# Fitting a minibinder to the basic loops and aromatic pocket of RidA

This site on the enamine deaminase RidA asks a binder to do two kinds of chemistry at once. Its loops present arginines, lysines and exposed backbone, which need polar partners, while the pocket beside them is lined with aromatic and aliphatic side chains. All structures and outcomes here are computed predictions, and none has been confirmed by experiment.

The target sequence: MKVLQPPGWPRPKGYSNGIEARGRQVFVAGQIGWDATGTIVSDDFADQFEQVLKNTLAVLAEAGAGPEHVARMTGYITDRDAYLDAAPRLGPIWKALMGRHYPAMAFVVVAGLIEPAAQIEIETTAVVED

The starting design, a 76-residue minibinder: ETIEEVLERMKEKLKREAKKAKSEKEVQKLADEFLEEAEEFLRENGADVEEYETFLQQLINEVLADVYGEYFGFHV

Computed backbone of the complex, before any changes:
């Protein structure tokens, strides 16, 4: 998997501008911050973010994939300020679960998520190289 | 000491310097200087700089994520 960075561009903060990969594609449905019983784990944004990553990694494991195979993530959040206020906690959570792997990412604010208590949903695409 | 261990030590130095920086422009400049120094170190030790490109980008990304306290911030 190759990190793409146009010459002279500012370096990204906790993501990659592009990922180039070839191999077996793994598509993970949008994950929200609920546990195996379908209960949202907390009203705290960072707690939901952590659970979203755990759920994502659990699905990836069924395909023999890990965090190092993640090429792209798209995050949908309901509250910009909750995301920004949580930012100091998100980095350590990411490092514990994803290590030094930073996929191509977009995070956007949406009007709402289908699950009313969900504050974040992440869609993930991974590639297991041949 | 391995090449990777030296690069880690250089990354920790970058992190300390970046935390003292007074602007985002200064942090980006420190990251550029780290990259130049790391590539020079790799060449001096007979390593293939292209082989380490992704690792160096990951080290820089870790520092910037920590320093800004803004994980997944799209402030581009």
């Amino acid at each position: 998997m190759k990190v793409l960075q146009p010459p002279g561009w500012p370096r990204p903060k906790g993501y990659s501008n592009g990922i180039e990969a070839r191999g077996r594609q793994v598509f993970v449905a949008g994950q929200i911050g609920w546990d195996a019983t379908g209960t949202i784990v907390s009203d705290d944004f960072a707690d939901q973010f952590e659970q979203v990553l755990k759920n994502t990694l659990a699905v990836l494991a069924e395909a023999g994939a890990g965090p190092e195979h993640v090429a792209r993530m798209t995050g949908y959040i309901t509250d910009r300020d909750a995301y920004l206020d949580a930012a100091p906690r998100l980095g350590p959570i990411w490092k514990a679960l994803m290590g030094r792997h930073y996929p191509a990412m977009a995070f956007v604010v949406v009007a709402g998520l289908i699950e009313p208590a969900a504050q974040i949903e992440i869609e993930t695409t991974a590639v297991v190289e041949d | 000491e391995t090449i990777e261990e030296v690069l880690e030590r250089m990354k920790e130095k970058l992190k300390r310097e970046a935390k003292k920086a007074k602007s985002e422009k200064e942090v980006q400049k420190l990251a550029d200087e780290f990259l130049e120094e790391a590539e020079e170190f790799l060449r001096e030790n007979g390593a293939d700089v292209e082989e380490y490109e992704t690792f160096l980008q990951q080290l820089i990304n870790e520092v910037l994520a920590d320093v800004y306290g803004e994980y997944f911030g799209f402030h581009v």

The binder has three helices and a C-terminal loop. Helix 1 reaches target R100, helix 2 meets target P10, R11 and K13, and helix 3 runs from target V3 toward K95. The loop puts binder Y71 and F72 into the pocket around target F49, L90 and W94. Each trial is made from, and compared with, the best design so far, called the working design.

## The pocket and the strand edge

Trial 1 makes D32->Y/L59->E/I60->D/Y71->W. Binder D32 forms a salt bridge with target R11, binder I60 and L59 lie against target R11 and R100 respectively, and binder Y71 hydrogen-bonds to target W94 in the pocket. The variant ranks lower and is dropped. It has no reliable placement on the target, so there are no new contacts to read. Acids may be poor replacements for side chains that support the arginines' aliphatic stems, but any of the four substitutions could be responsible.

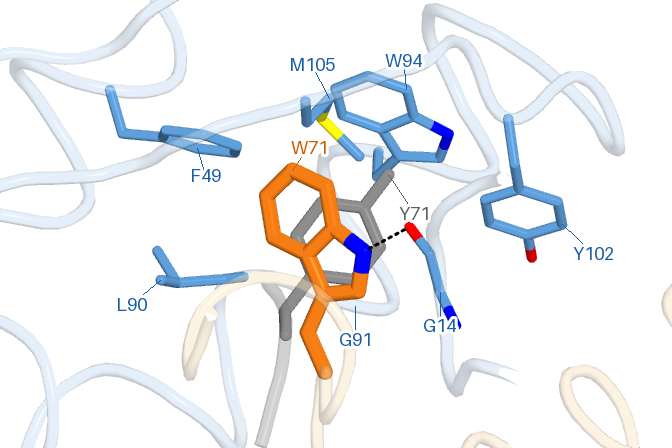
Y71->W near target F49, L90, W94 and Y102, with the old side chain gray, the new one orange and target residues blue. Here and below, any dashes link polar atoms that lie close in one sampled model; the description keeps to bonds found in a majority of the models.

Trial 2 makes only T54->S, where helix 3 rests against V3 on a target strand. Computed binding goes up, and S54 enters the working design. The serine keeps that contact and adds a hydrogen bond to the V3 backbone. Binder Q58 also gains contact with target V3 and a hydrogen bond to the target Y102 backbone, although binder E62 loses its salt bridge to target K95. Removing the methyl group probably lets the hydroxyl and the helix settle better against the strand.

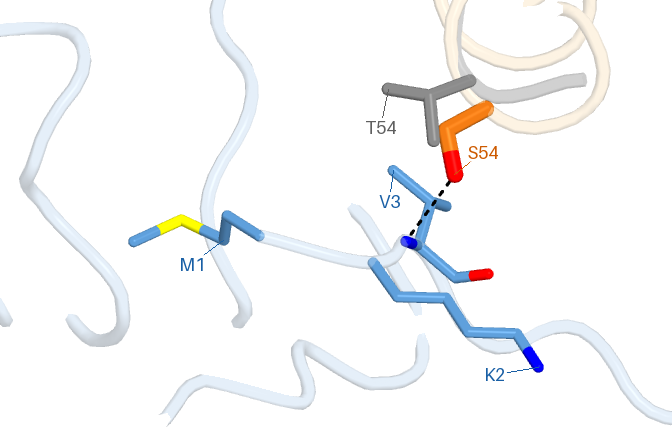
T54->S beside target M1, K2 and V3.

## Around target R11 and the pocket mouth

Trial 3 combines E8->D/Q28->M/I60->F/N61->V. Binder E8 pairs with target R100, and binder I60 touches target R11. The two amides bond to target backbone, Q28 at R11 and N61 at G14 and Y15. This design ranks far lower, and no dependable complex emerges. Methionine and valine cannot replace an amide's hydrogen bonds, which is a plausible cause, though the trial does not isolate it.

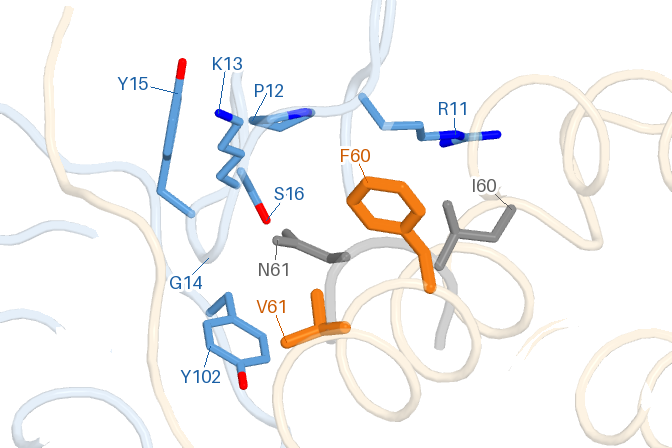
N61->V and I60->F beside the target loop from R11 to S16 and target Y102.

Trial 4 makes A31->G/Q58->R/Y71->H/F72->Q. Binder A31 grazes target R11, and binder Q58 spans target V3 and Y102. Binder Y71 now lies against target G14 and G91, while binder F72 sits among target F49, L90, W94, M105 and F107. Computed binding goes down, and the binder's position becomes uncertain. Putting a polar amide in the pocket and another positive charge near target R100 could both be costly.

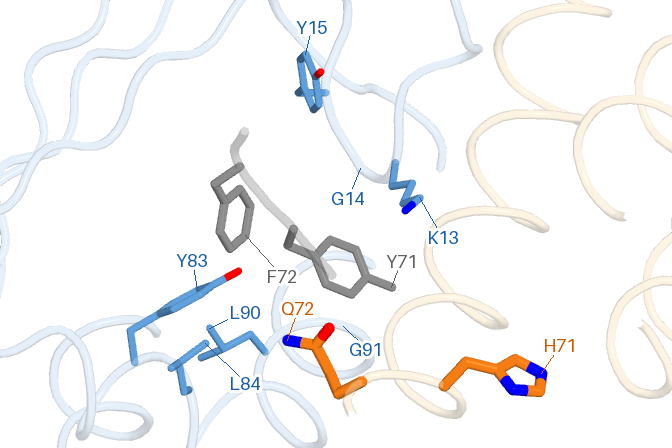
F72->Q and Y71->H, laid onto the earlier design's pose, near target G14, Y83, L90 and G91.

Trial 5, D32->M/L35->R, changes two helix 2 neighbours of target R11: D32 is its salt-bridge partner and L35 just brushes it. The variant ranks far lower, leaving the working design as it was. No trustworthy pose is available, but removing an acid and adding an arginine beside R11 probably turns attraction into repulsion.

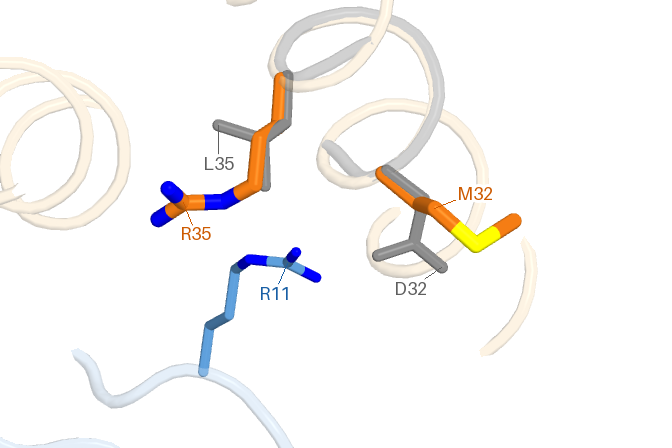
D32->M and L35->R, laid onto the earlier design's pose, beside target R11.

Trial 6 makes L35->Y/Y71->L. Binder L35 has only that light contact with target R11, while binder Y71 touches target G14 and G91 and bonds through its backbone to target Y83. The pair ranks higher and is kept. Y35 now lies against R11, and L71 retains the backbone bond while touching target L90. The bridge from binder E62 to target K95 also returns. An aromatic face suits an arginine, and position 71 apparently needs no ring, but the gain cannot be assigned to either substitution.

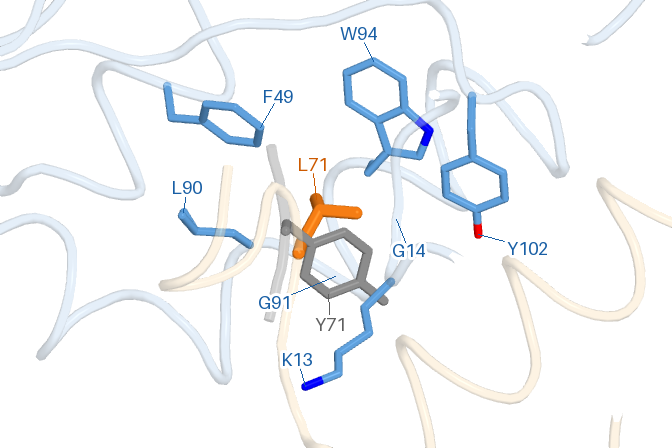
Y71->L among target K13, G14, L90, G91 and W94.

## The binder's loop, between target P88 and K13

Trial 7 makes E8->D/G69->P. Binder E8 bridges to target R100, and binder G69 only skims target A87 and P88. Computed binding goes up, and both substitutions carry forward. D8 keeps the salt bridge, P69 rests against P88, and binder Q57 gains a hydrogen bond to the target V3 backbone. Proline may help by adding nonpolar contact and stiffening the loop, although it is not tested alone.

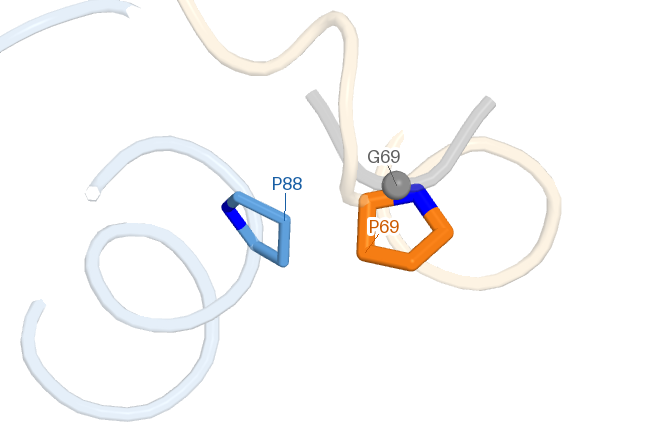
G69->P next to target P88.

In trial 8 the substitutions are L59->M/G73->A. Binder L59 leans on target R100, and binder G73 shares a backbone-to-backbone hydrogen bond with target K13. The result ranks far lower and is set aside, with no convincing bound arrangement. These are modest chemical changes, and the contacts do not explain so large a drop.

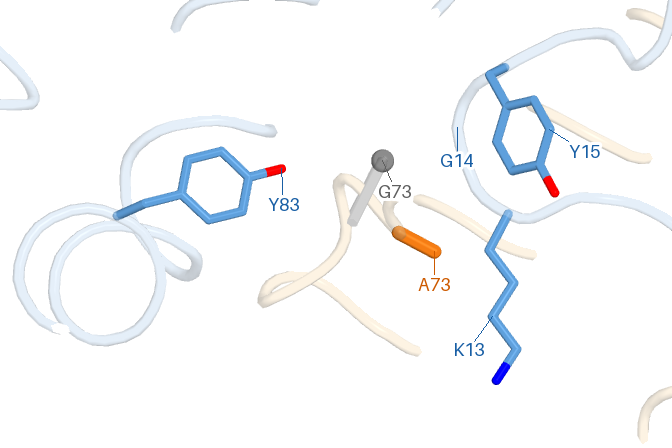
G73->A near target K13, G14, Y15 and Y83.

Trial 9 makes L71->D/F74->R. In the working design, binder L71 has come to lie against target K13, and binder F74 touches target L84. This variant ranks higher and becomes the working design. D71 stays against K13 and adds a salt bridge, whereas R74 only grazes target K13 and Y15. Binder Q57 trades its bond to the target V3 backbone for one to target R11. The new charge pair is the likeliest benefit, since position 71 now faces a lysine, though R74 may contribute.

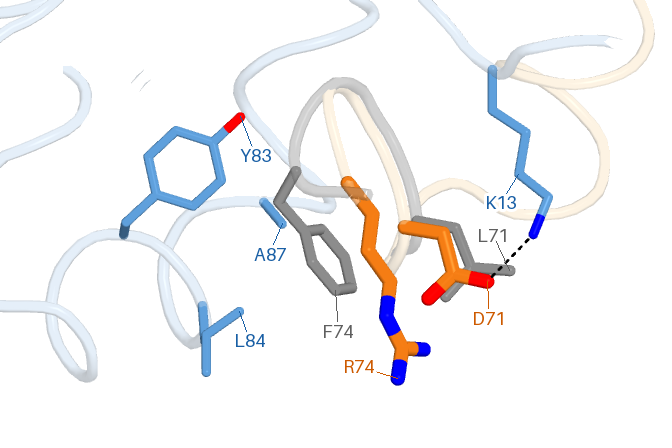
F74->R and L71->D with target K13, Y83, L84 and A87.

## Helix 3, from target V3 to G14

Trial 10 makes Q58->M/A65->V. Binder Q58 touches target V3, R100 and Y102 and bonds to the Y102 backbone, while binder A65 hardly reaches target K13 and G14. The ranking is essentially unchanged, so neither substitution is adopted. M58 contacts target V3, H101 and Y102 without the hydrogen bond, and V65 reaches K13 and Y102. Added packing may roughly offset the lost polar contact.

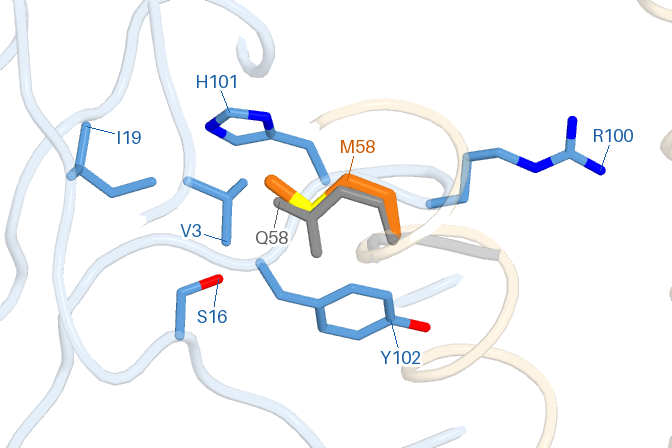
Q58->M among target V3, R100, H101 and Y102.

Trial 11 makes A65->P alone, at the same small residue near target K13 and G14. Computed binding goes down sharply. P65 touches K13, but binder Q58 loses contact with target R100, binder N61 with target P12, and binder E62 loses its bridge to target K95. Proline lacks the backbone NH that a helix uses for hydrogen bonding, so it probably distorts helix 3 and displaces these neighbours.

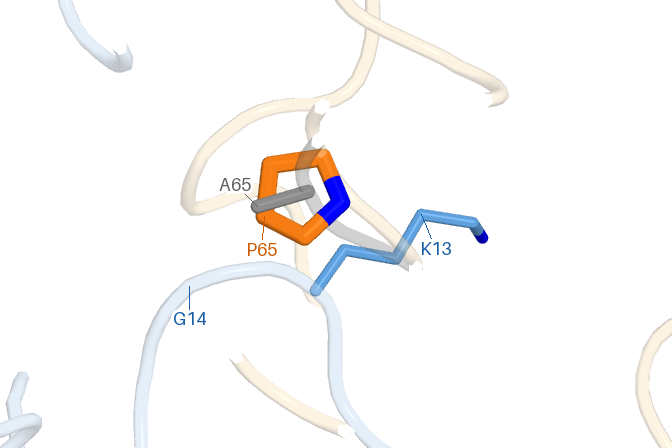
A65->P beside target K13 and G14.

Trial 12 combines Y35->L/Q57->E/Q58->E/P69->G. Binder Y35 now only brushes target R11, and binder P69 rests on target P88. Binder Q57 and Q58 both touch target V3, and they bond to target R11 and the target Y102 backbone respectively. The variant ranks far lower and cannot be placed reliably. Glutamate cannot donate a hydrogen bond as glutamine does, and two substitutions from earlier gains are reversed, so several losses may add up.

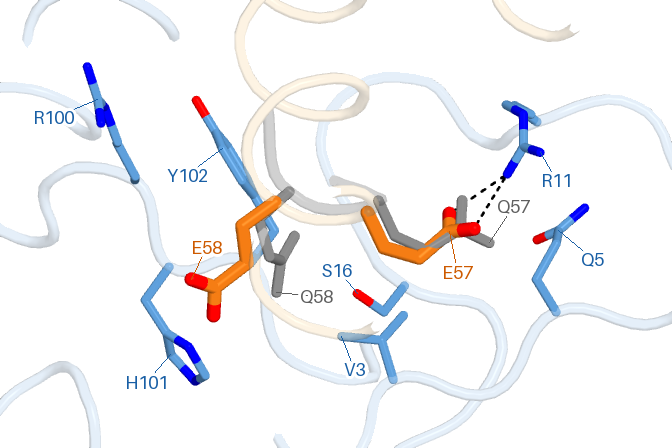
Q58->E and Q57->E near target V3, Q5, R11, R100 and Y102.

## The target's P10 to Y15 loop and the adjoining pocket

Trial 13 makes Q28->W/R74->D. Binder Q28 lies on target P10 and R11 and bonds to the R11 backbone, while binder R74 skims target K13 and Y15. Computed binding goes down steeply. W28 keeps the packing but loses the hydrogen bond, and several helix 3 contacts disappear. D74 does gain a salt bridge to K13 and a backbone hydrogen bond to Y15. Replacing the amide with a bulky ring may outweigh those gains, though the two effects are not separated.

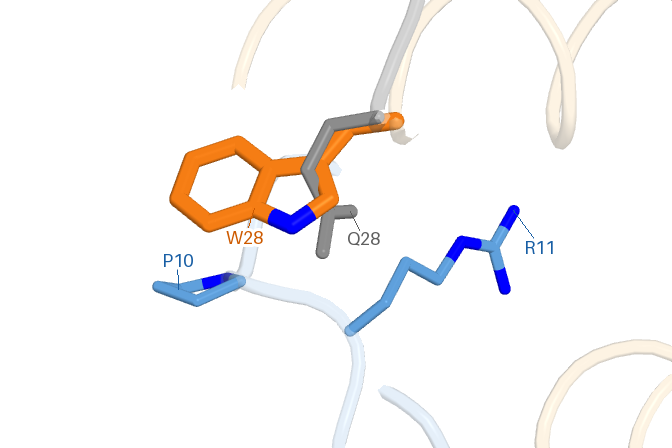
Q28->W against target P10 and R11.

Trial 14 makes D8->E/L59->M/A65->V/G73->A. Binder D8 and L59 both meet target R100, binder A65 is just within reach of target K13 and G14, and binder G73 bonds to the K13 backbone. The design ranks higher, and all four substitutions are kept. E8 and M59 preserve the R100 contacts, and V65 fits against target K13 and Y102. A73 keeps its backbone bond, adds another to target Y83 and touches target F107, while binder F72 gains contact with target F49.

Closer packing around the pocket is a reasonable explanation, but context matters. L59->M/G73->A ranks far lower in trial 8, and A65->V belongs to a neutral pair in trial 10. Unlike the trial 8 variant, this binder has E8, V65, D71 and R74, any of which might help accommodate the methionine and alanine.

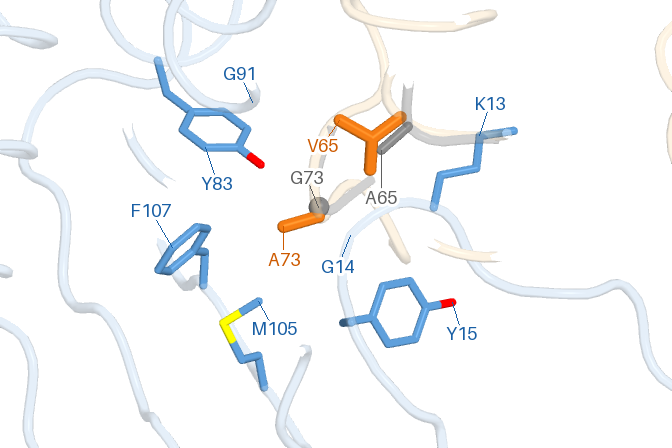
G73->A and A65->V with target K13, G14, Y83 and F107.

Trial 15 makes D71->N/H75->F. Binder D71 holds its salt bridge with target K13, and binder H75 lightly touches target Y15. The pair ranks lower and is discarded. F75 does settle against Y15, but N71 scarcely reaches K13. Asparagine is close to aspartate in size, so the lost charge probably costs more than the aromatic contact returns.

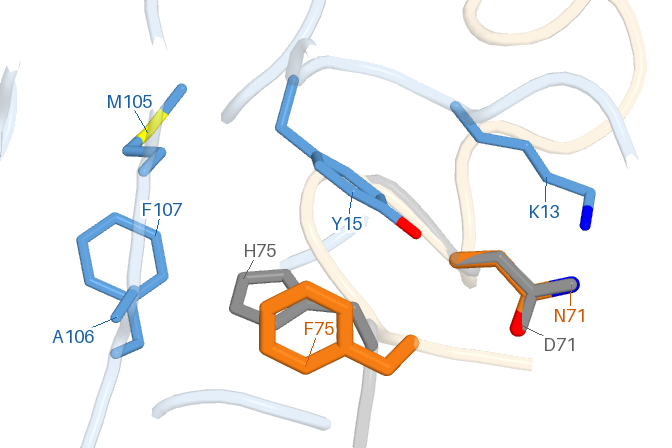
H75->F and D71->N near target K13, Y15, M105 and F107.

Trial 16 makes N61->L/F72->H. Binder N61 bonds to the backbone of target G14 and Y15, and binder F72 contacts target G14, F49, L90, G91 and W94. Computed binding goes down by a wide margin. L61 touches target P12, S16 and Y102 but makes neither hydrogen bond. H72 stays in the pocket without reaching F49 or G14, and binder Q57 and Q58 lose their bonds to target backbone. The likely problem is a double mismatch, with a nonpolar group facing backbone and a smaller, polar ring in a hydrophobic pocket.

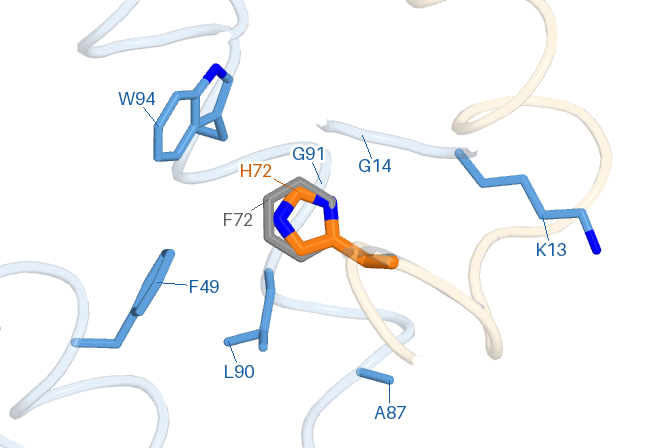
F72->H among target G14, F49, L90, G91 and W94.

## The interface as a whole

The best design is the one from trial 14, which ranks far higher than the start and has a confidently predicted interface. It carries L35->Y/T54->S/L59->M/A65->V/G69->P/Y71->D/G73->A/F74->R, with position 8 back at glutamate.

Its sequence: ETIEEVLERMKEKLKREAKKAKSEKEVQKLADEFYEEAEEFLRENGADVEEYESFLQQMINEVLVDVYPEDFARHV

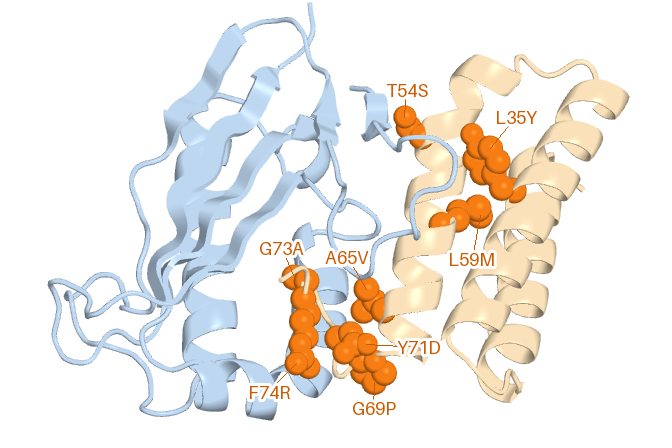
The whole final complex, with the target pale blue, the binder pale orange and side chains that differ from the start as orange spheres.

The predictions favor a binder that gives the target's basic side chains both a counter-charge and a surface to lie on. Target R11 takes binder D32 together with Y35, I60 and L64. Target K13 takes binder E24 and D71 together with V65 and Y68. Target R100 takes binder E8, E62 and M59, with E62 also reaching target K95.

For exposed target backbone, they favor neutral hydrogen-bonding side chains: binder Q28, S54, Q57 and N61, along with Q58, where methionine is tolerated in one pairing. Of these, only the serine's benefit is shown by a single substitution. At the pocket they favor phenylalanine at binder position 72, with proline at 69 against target P88 and, given suitable neighbours, alanine at 73.

The predictions disfavor proline at position 65 in helix 3. Judging from combined substitutions, they also disfavor added positive charge beside target R11, hydrophobic replacements for binder Q28 or N61, polar replacements for binder F72, and acids at binder positions 57 to 60, however basic the surrounding target surface is.